The target is a VOC domain-containing protein from Alphaproteobacteria.

Target sequence: MIGYVMVGTNDIKQSLKLYDKILPFAGMKKIESTSDYVGYASIFSDDEKITFYITKPYNGKNATFGNGSMIAFLCQDKQSVDNFHRIGLENGAKDEGAPGFRPGYEDYFSYLRDFDGNKICAYYELSK

Starting binder: QKKKMIVFEAKNFKEAVSAMLRALNKLVKETKDYDKGLEIFDKMYEAVKKQKGDGKLVIAVYV

Co-folded model of the target and the binder:
């Protein structure tokens, strides 16, 4: 199992403005915020254990995104995927794929890039 | 003006969390103000946390 994931940012304040508004639609809530990192936990968990971090890079160099890397956030319905994407665009994320079904997949996906170029997905599992 | 109140019942914590996520989507759609919707969502979450247990939950918050 994955314990937590971290994505890098060059501007914590700018990034948290985006993620604070979209992550609730994926059932996540901010638990901790410092000048160096912000942490989010699932609201379905009763221990508030952080599973997603936005952080300044540990080595002090500029944050970069990895080509081919992506974080997918599971939503409970299609409307949550739609709102995650729309509100993300309204708060400065870049469009990387509008909400919809994809050929060969049963699930409902949307894609954004955050201010640091990190690719993020919101999706809903139709069959489950 | 009457105060608007959101009330819902849930069998357990997990269902309560799912219900408040559905309520968030409804609030954002109806008010077209996701900042207000997120504020109310936070109130619902705190209310759900206070009622954690094995039993039925009844959540009521003012908009």
């Amino acid at each position: 199992m994955i314990g937590y994931v971290m994505v890098g940012t060059n501007d914590i304040k700018q990034s948290l403005k985006l993620y604070d508004k979209i992550l609730p639609f994926a059932g996540m809530k901010k638990i901790e915020s410092t000048s160096d990192y912000v942490g989010y936990a699932s609201i379905f968990s009763d221990d508030e254990k952080i599973t997603f971090y936005i952080t300044k890079p540990y080595n002090g160099k500029n944050a970069t995104f990895g080509n081919g890397s992506m974080i997918a956030f599971l939503c409970q319905d299609k409307q949550s995927v739609d709102n995650f994407h729309r509100i993300g665009l309204e708060n400065g994320a870049k469009d990387e794929g509008a909400p919809g079904f994809r050929p060969g997949y049963e699930d409902y996906f949307s894609y954004l890039r955050d201010f640091d170029g990190n690719k993020i997905c919101a999706y809903y599992e139709l069959s489950k | 003006q009457k105060k608007k109140m959101i009330v819902f019942e849930a069998k357990n914590f997990k269902e309560a969390v799912s219900a408040m996520l559905r309520a968030l989507n409804k609030l954002v759609k109806e008010t077209k103000d996701y900042d207000k919707g997120l504020e109310i969502f936070d109130k619902m979450y705190e209310a759900v946390k206070k009622q954690k247990g094995d039993g039925k939950l009844v959540i009521a918050v003012y908009v």

The structures and binding effects described here, however plausible, are computed and have not been measured.

## Design 1

In the binder's first helix, S18 hydrogen-bonds to target Q76, and L24 rests against target P24 and F25. What is S18L + L24P predicted to do to target engagement?

Result: Probably much weaker engagement, so the starting binder stays. No reliable bound structure emerges. Leucine cannot make serine's side-chain hydrogen bond and proline tends to break helices, so either could be responsible.

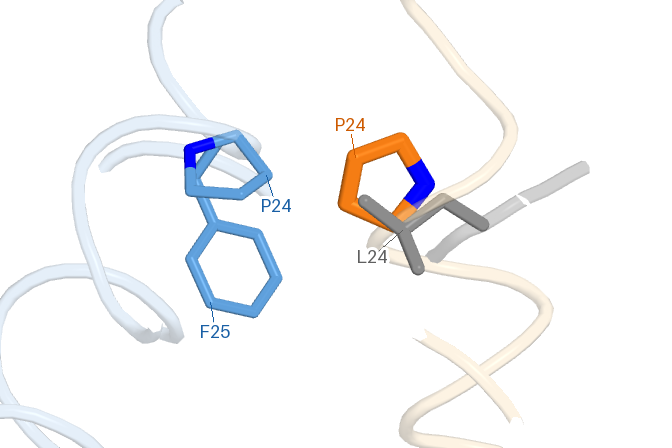
L24P beside target P24 and F25, with the old side chain gray, the new one orange and target residues blue. Throughout, dashed lines are the polar contacts of just the one model drawn; only those that persist from model to model count as bonds in the text.

## Design 2

Binder A23, also in the first helix, has no lasting contact with the target. Is predicted binding preserved with A23I?

Result: Preserved and improved, making this the best design so far. Isoleucine stays off the target too, and binder K52 loses its hydrogen bond to the backbone of target D46. The contacts do not explain the gain.

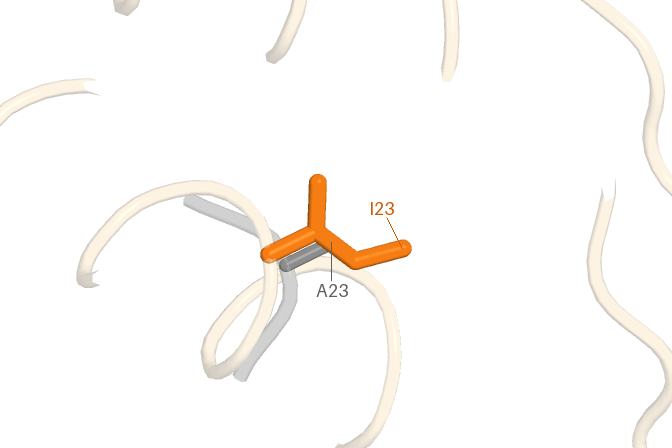
A23I, with no target residue near enough to draw.

## Design 3

Binder L21 lies against target G27, I43, F44 and Q76, while D54 sits in a loop clear of the target. Is L21V + D54S predicted to be the better binder?

Result: Yes, and both mutations are carried forward. V21 holds on to Q76 alone and S54 makes no regular contact, but binder N25 now reaches target F25, and V28 reaches target I87. A shorter side chain may let the helix settle closer, though D54S could also contribute.

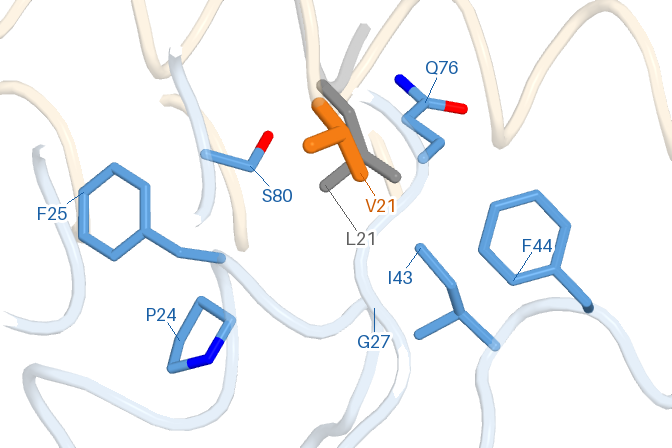
L21V among target residues including G27, I43, F44 and Q76.

## Design 4

Binder K29 grazes target Q79, L38 in the second helix leans on target K21 and P24, and loop residue K52 contacts target D46. K29E + L38F + K52R: keep or toss, going by predicted binding?

Result: Either, as predicted binding hardly moves; the mutations are left behind. E29 hydrogen-bonds to target Q79 and N83, F38 also reaches target F25, and R52 forms a salt bridge with D46. Extra contacts need not bring a net gain.

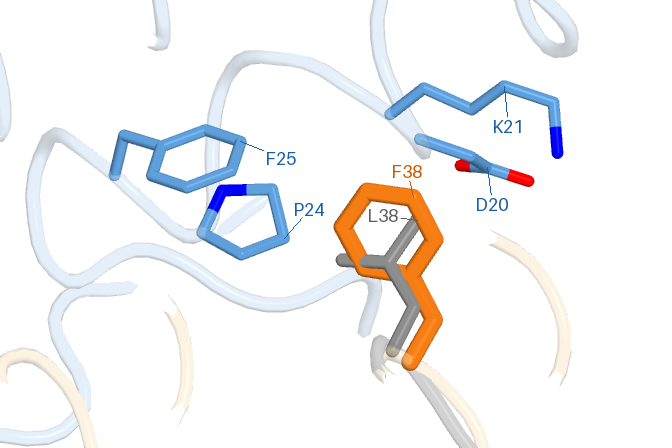
L38F near target D20, K21, P24 and F25.

## Design 5

Binder K14 only brushes target F44. Binder N25 touches target F25 and Q79 and hydrogen-bonds to S80 and N83. Does K14L + N25S lose or gain predicted affinity against the best design so far?

Result: It loses predicted affinity and is dropped. L14 settles on F44, but S25 gives up F25 and the bond to S80. Serine is plausibly too short to stand in for asparagine, although neither mutation is tested alone.

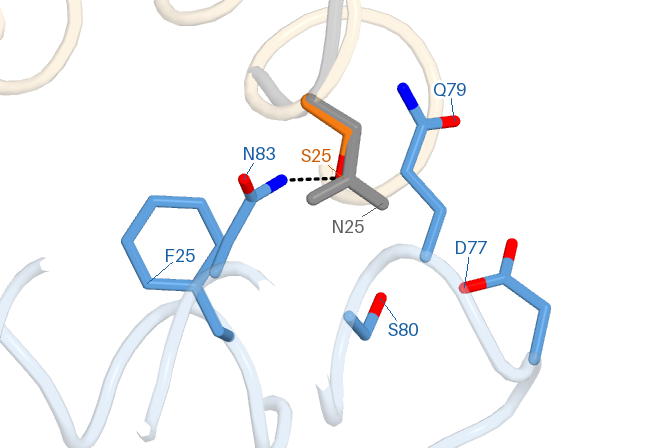
N25S facing target F25, Q79, S80 and N83.

## Design 6

Binder V28 sits against target F25 and I87, and K49 in the second helix pairs with target E48. How should V28Q + K49M affect target engagement?

Result: Probably no change, and neither mutation is adopted. Q28 keeps valine's contacts and adds a backbone hydrogen bond to target R86, while M49 trades the salt bridge for contact with target D46. Binder K32 gains a salt bridge to target E90 as D35 loses its own to target K21, so gains and losses may cancel.

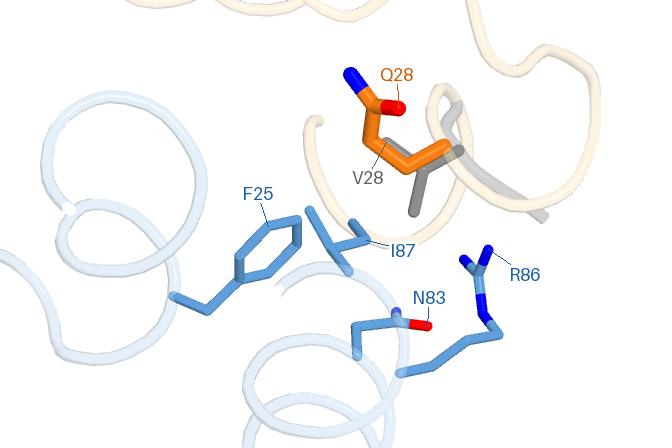
V28Q beside target F25, N83, R86 and I87.

## Design 7

Y62, in the binder's second strand, does not regularly touch the target. Does predicted binding survive Y62V?

Result: Yes, essentially intact, and the best design so far stands. Valine also stays off the target, which probably explains why losing the ring matters so little.

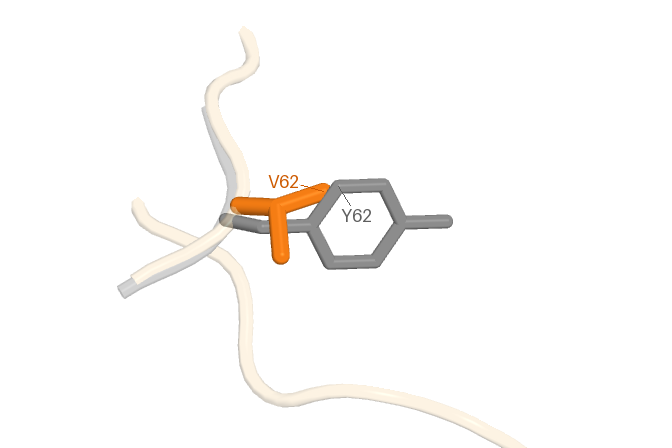
Y62V, with no target residue within drawing range.

## Design 8

Binder K14 makes only glancing contact with target F44. Is K14R predicted to bind better?

Result: No, it is predicted to be comparable and is not adopted here. Arginine lies more fully against F44 and keeps the positive charge, but that contact alone seems to add little.

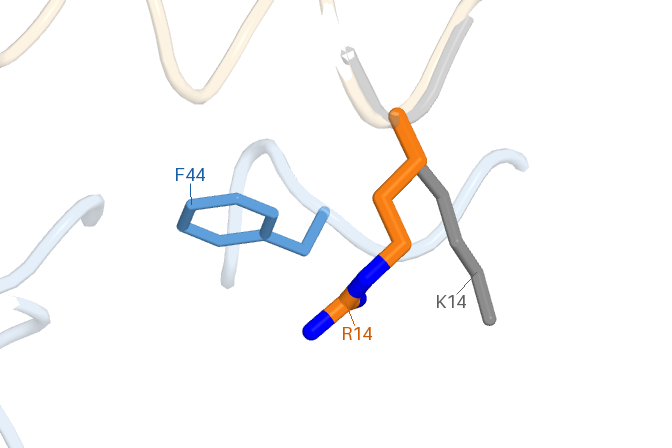
K14R next to target F44.

## Design 9

On the binder's first helix, V17 meets target I43 and F44, and V21 meets target Q76. Do the predictions say to keep or toss V17M + V21T?

Result: Toss; predicted binding worsens. M17 retains both partners, but T21 only skims the target. Binder S18 loses its hydrogen bonds to Q76, and N25 leaves target F25 while gaining a bond to D77. A polar residue at 21 or a longer one at 17 may shift the helix.

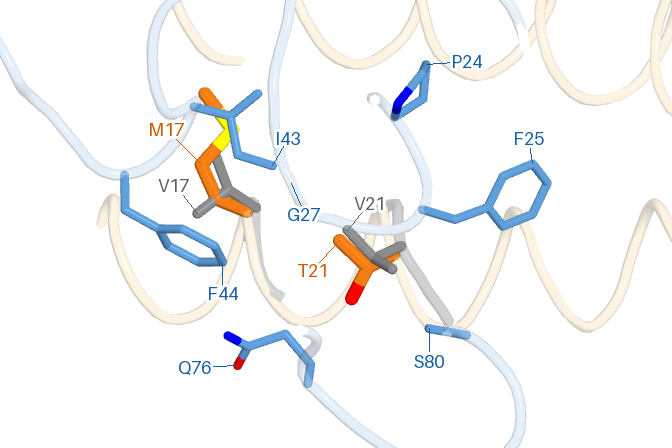
V17M + V21T near target I43, F44 and Q76.

## Design 10

Binder K14 lies at the edge of target F44, while N25 bonds to target S80 and N83 and touches F25 and Q79. Would K14I + N25K be expected to gain or lose affinity?

Result: It loses a great deal of predicted affinity and is discarded, with no trustworthy complex to inspect. Long, charged lysine may not fit where asparagine's compact amide does. That agrees with design 5, but both designs also put a hydrophobic residue at 14.

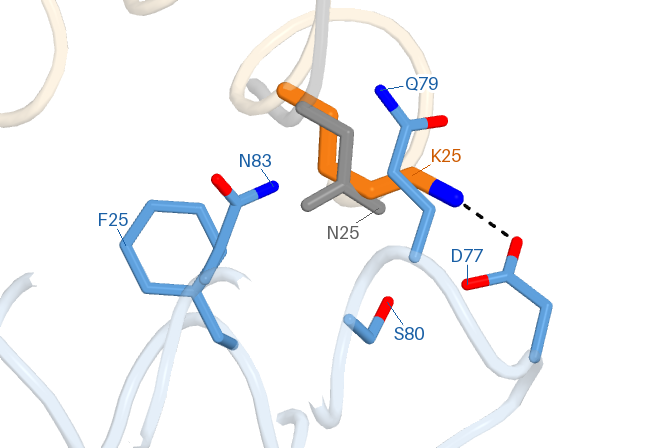
N25K with target F25, D77, Q79, S80 and N83.

## Design 11

L57, in the binder's second strand, has no consistent target partner. What does the prediction say about target engagement with L57Y?

Result: Probably no change, so leucine stays. Tyrosine finds no partner either, suggesting that this position has little bearing on the interface.

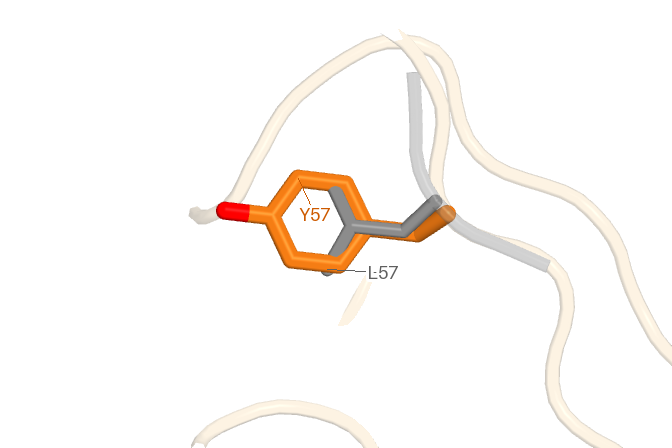
L57Y, too far from the target for any of its residues to appear.

## Design 12

Binder V17 contacts target I43 and F44, and D35 in the second helix forms a salt bridge with target K21. Is predicted binding maintained with V17W + D35E?

Result: No, it is reduced, and the pair is rejected. W17 adds a hydrogen bond to the I43 backbone and E35 keeps the salt bridge. However, binder V28 loses target I87, and K52 loses a bond to the backbone of target D46. Tryptophan's bulk may displace the binder, though D35E could share the blame.

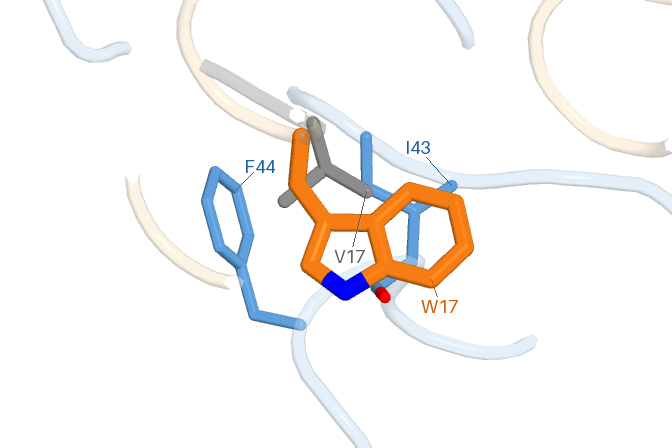
V17W against target I43 and F44.

## Design 13

Binder L24 covers target P24 and F25, and F41 on the second helix touches target P24 and I43. Is L24Y + F41V predicted to be the better binder?

Result: No, it is predicted to be far worse and is set aside. No dependable binding arrangement is found. Tyrosine may crowd this hydrophobic patch, while valine may leave a gap where the phenylalanine ring was.

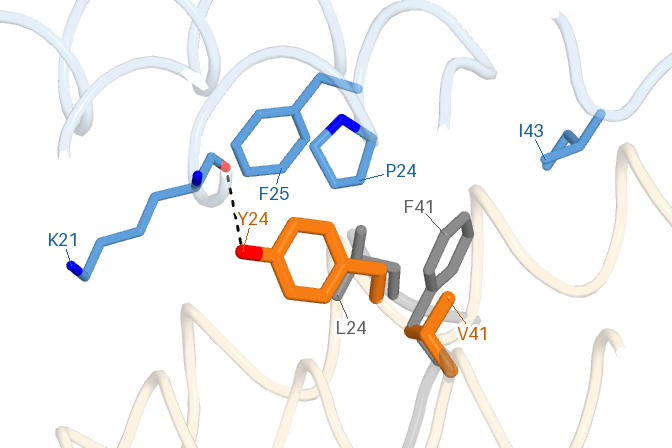
L24Y + F41V around target K21, P24, F25 and I43.

## Design 14

Binder V17 rests on target I43 and F44, and V21 on target Q76. V17L + V21A: keep or toss, on predicted binding?

Result: Toss; predicted binding worsens sharply. L17 keeps its partners, but A21 scarcely reaches Q76. Binder S18 loses its backbone bond to Q76, N25 loses target F25 while bonding to D77, and V28 loses target I87. As in design 9, enlarging 17 while replacing V21 seems to unseat the helix.

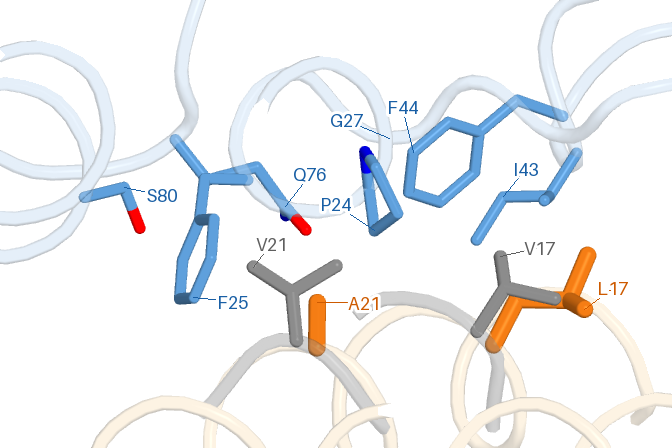
V17L + V21A near target I43, F44 and Q76.

## Design 15

Binder K29 just reaches target Q79. Y34, on the second helix, touches target K21 and I87 and hydrogen-bonds to N91. Does K29Q + Y34D lose or gain predicted affinity?

Result: It gains predicted affinity and becomes the best design so far. Q29 hydrogen-bonds to Q79. D34 keeps I87 and forms a salt bridge with target R86, despite the like charge of target E90 nearby. These polar contacts may outweigh the lost tyrosine contacts and binder V28's separation from I87.

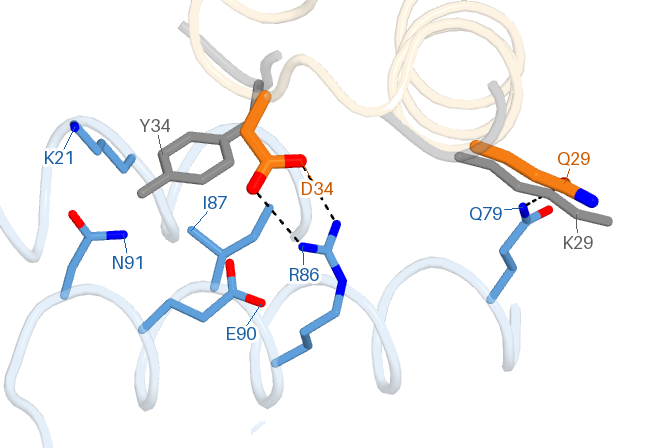
K29Q + Y34D with target residues including Q79, R86, I87 and E90.

## Design 16

Binder F13 and K52 both touch target D46, and K14 grazes target F44. What consequence is predicted for target engagement with F13V + K14R + K52Y?

Result: Probably stronger engagement, and all three are carried forward. V13 contacts target S45, and R14 lies on F44 with a hydrogen bond between their backbones. Y52 keeps D46 and hydrogen-bonds to target E48, which loses its salt bridge to binder K49. Since K14R alone made little difference, the gain probably needs at least one of the other mutations.

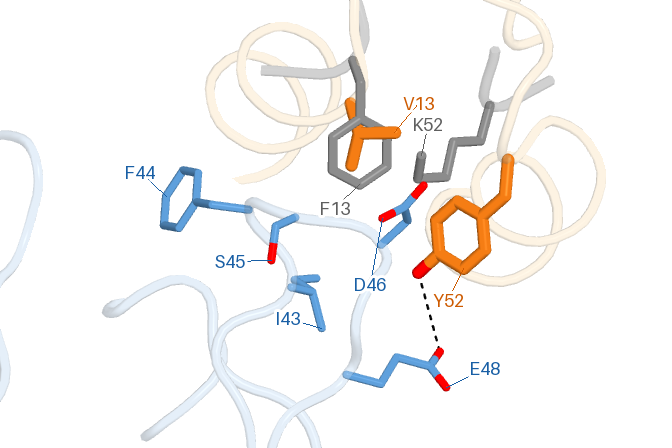
F13V + K52Y along target I43, F44, S45, D46 and E48.

## Design 17

Binder R22 lightly touches target Q76 and D77, while D34 pairs with target R86 and contacts I87. Is predicted binding preserved with R22E + D34V?

Result: No, it is reduced, and both are dropped. V34 keeps I87 but cannot form the salt bridge, a likely cost. E22 only brushes Q76, and its negative charge may also be unwelcome near D77.

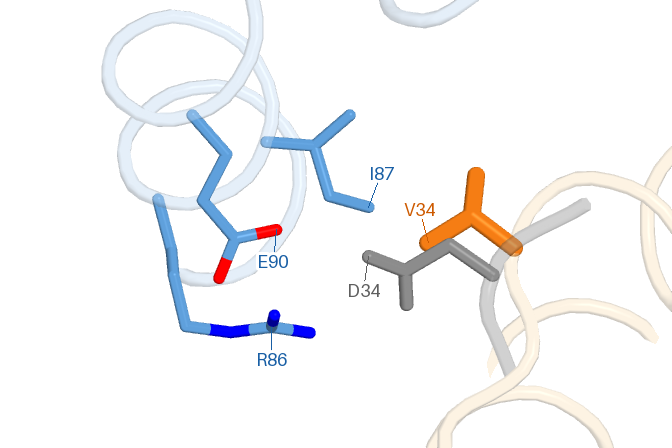
D34V beside target R86, I87 and E90.

## Design 18

Binder V17 sits against target I43 and F44. Is V17G predicted to be the better binder?

Result: No, it is predicted to be comparable, so valine stays. Glycine hardly touches either residue and binder R14 loses F44, but M20 now meets target I43 and K49 pairs with target E48 again. These contacts may compensate for the missing side chain.

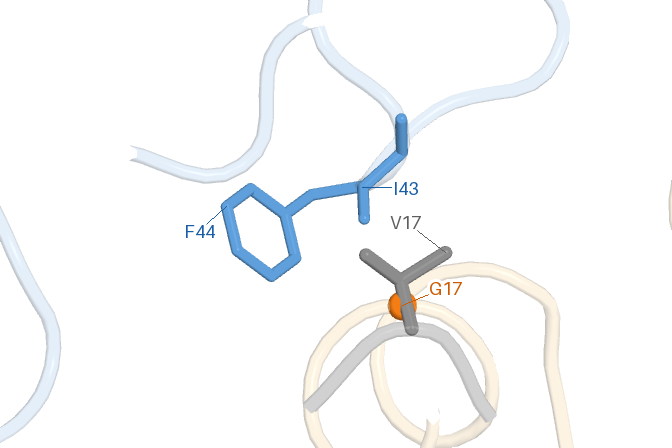
V17G near target I43 and F44.

## The best design and what the predictions favor

Design 16 is the best overall, predicted to bind far better than the starting binder, with a confidently modelled interface. It carries F13V + K14R + L21V + A23I + K29Q + Y34D + K52Y + D54S.

Final binder: QKKKMIVFEAKNVREAVSAMVRILNKLVQETKDDDKGLEIFDKMYEAVKKQYGSGKLVIAVYV

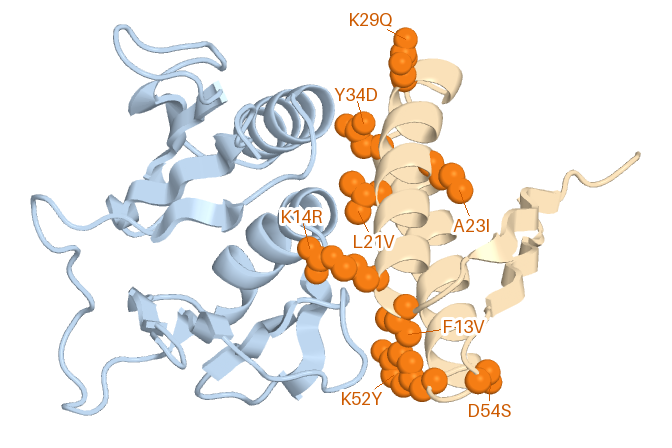
The whole final complex, with the target pale blue, the binder pale orange and the side chains that differ from the start as orange spheres.

The predictions favor a hydrophobic center over target P24, F25 and I43, supplied by binder V21, L24, V28, L38, F41 and Y45. Around it they favor matched polar side chains: binder S18 for target Q76, N25 for S80 and N83, Q29 for Q79, and Y52 for E48. Acidic binder residues D34, D35 and D42 meet target R86, K21 and K29, respectively. Near target F44 and S45, the favored combination has valine at binder position 13 and arginine at 14, with a small residue at 17.

The predictions discourage enlarging binder V17, making V21 smaller or polar, replacing L24 or N25, shrinking F41 and putting valine in place of D34. Each warning comes from combined mutations, so no single substitution can be blamed with certainty.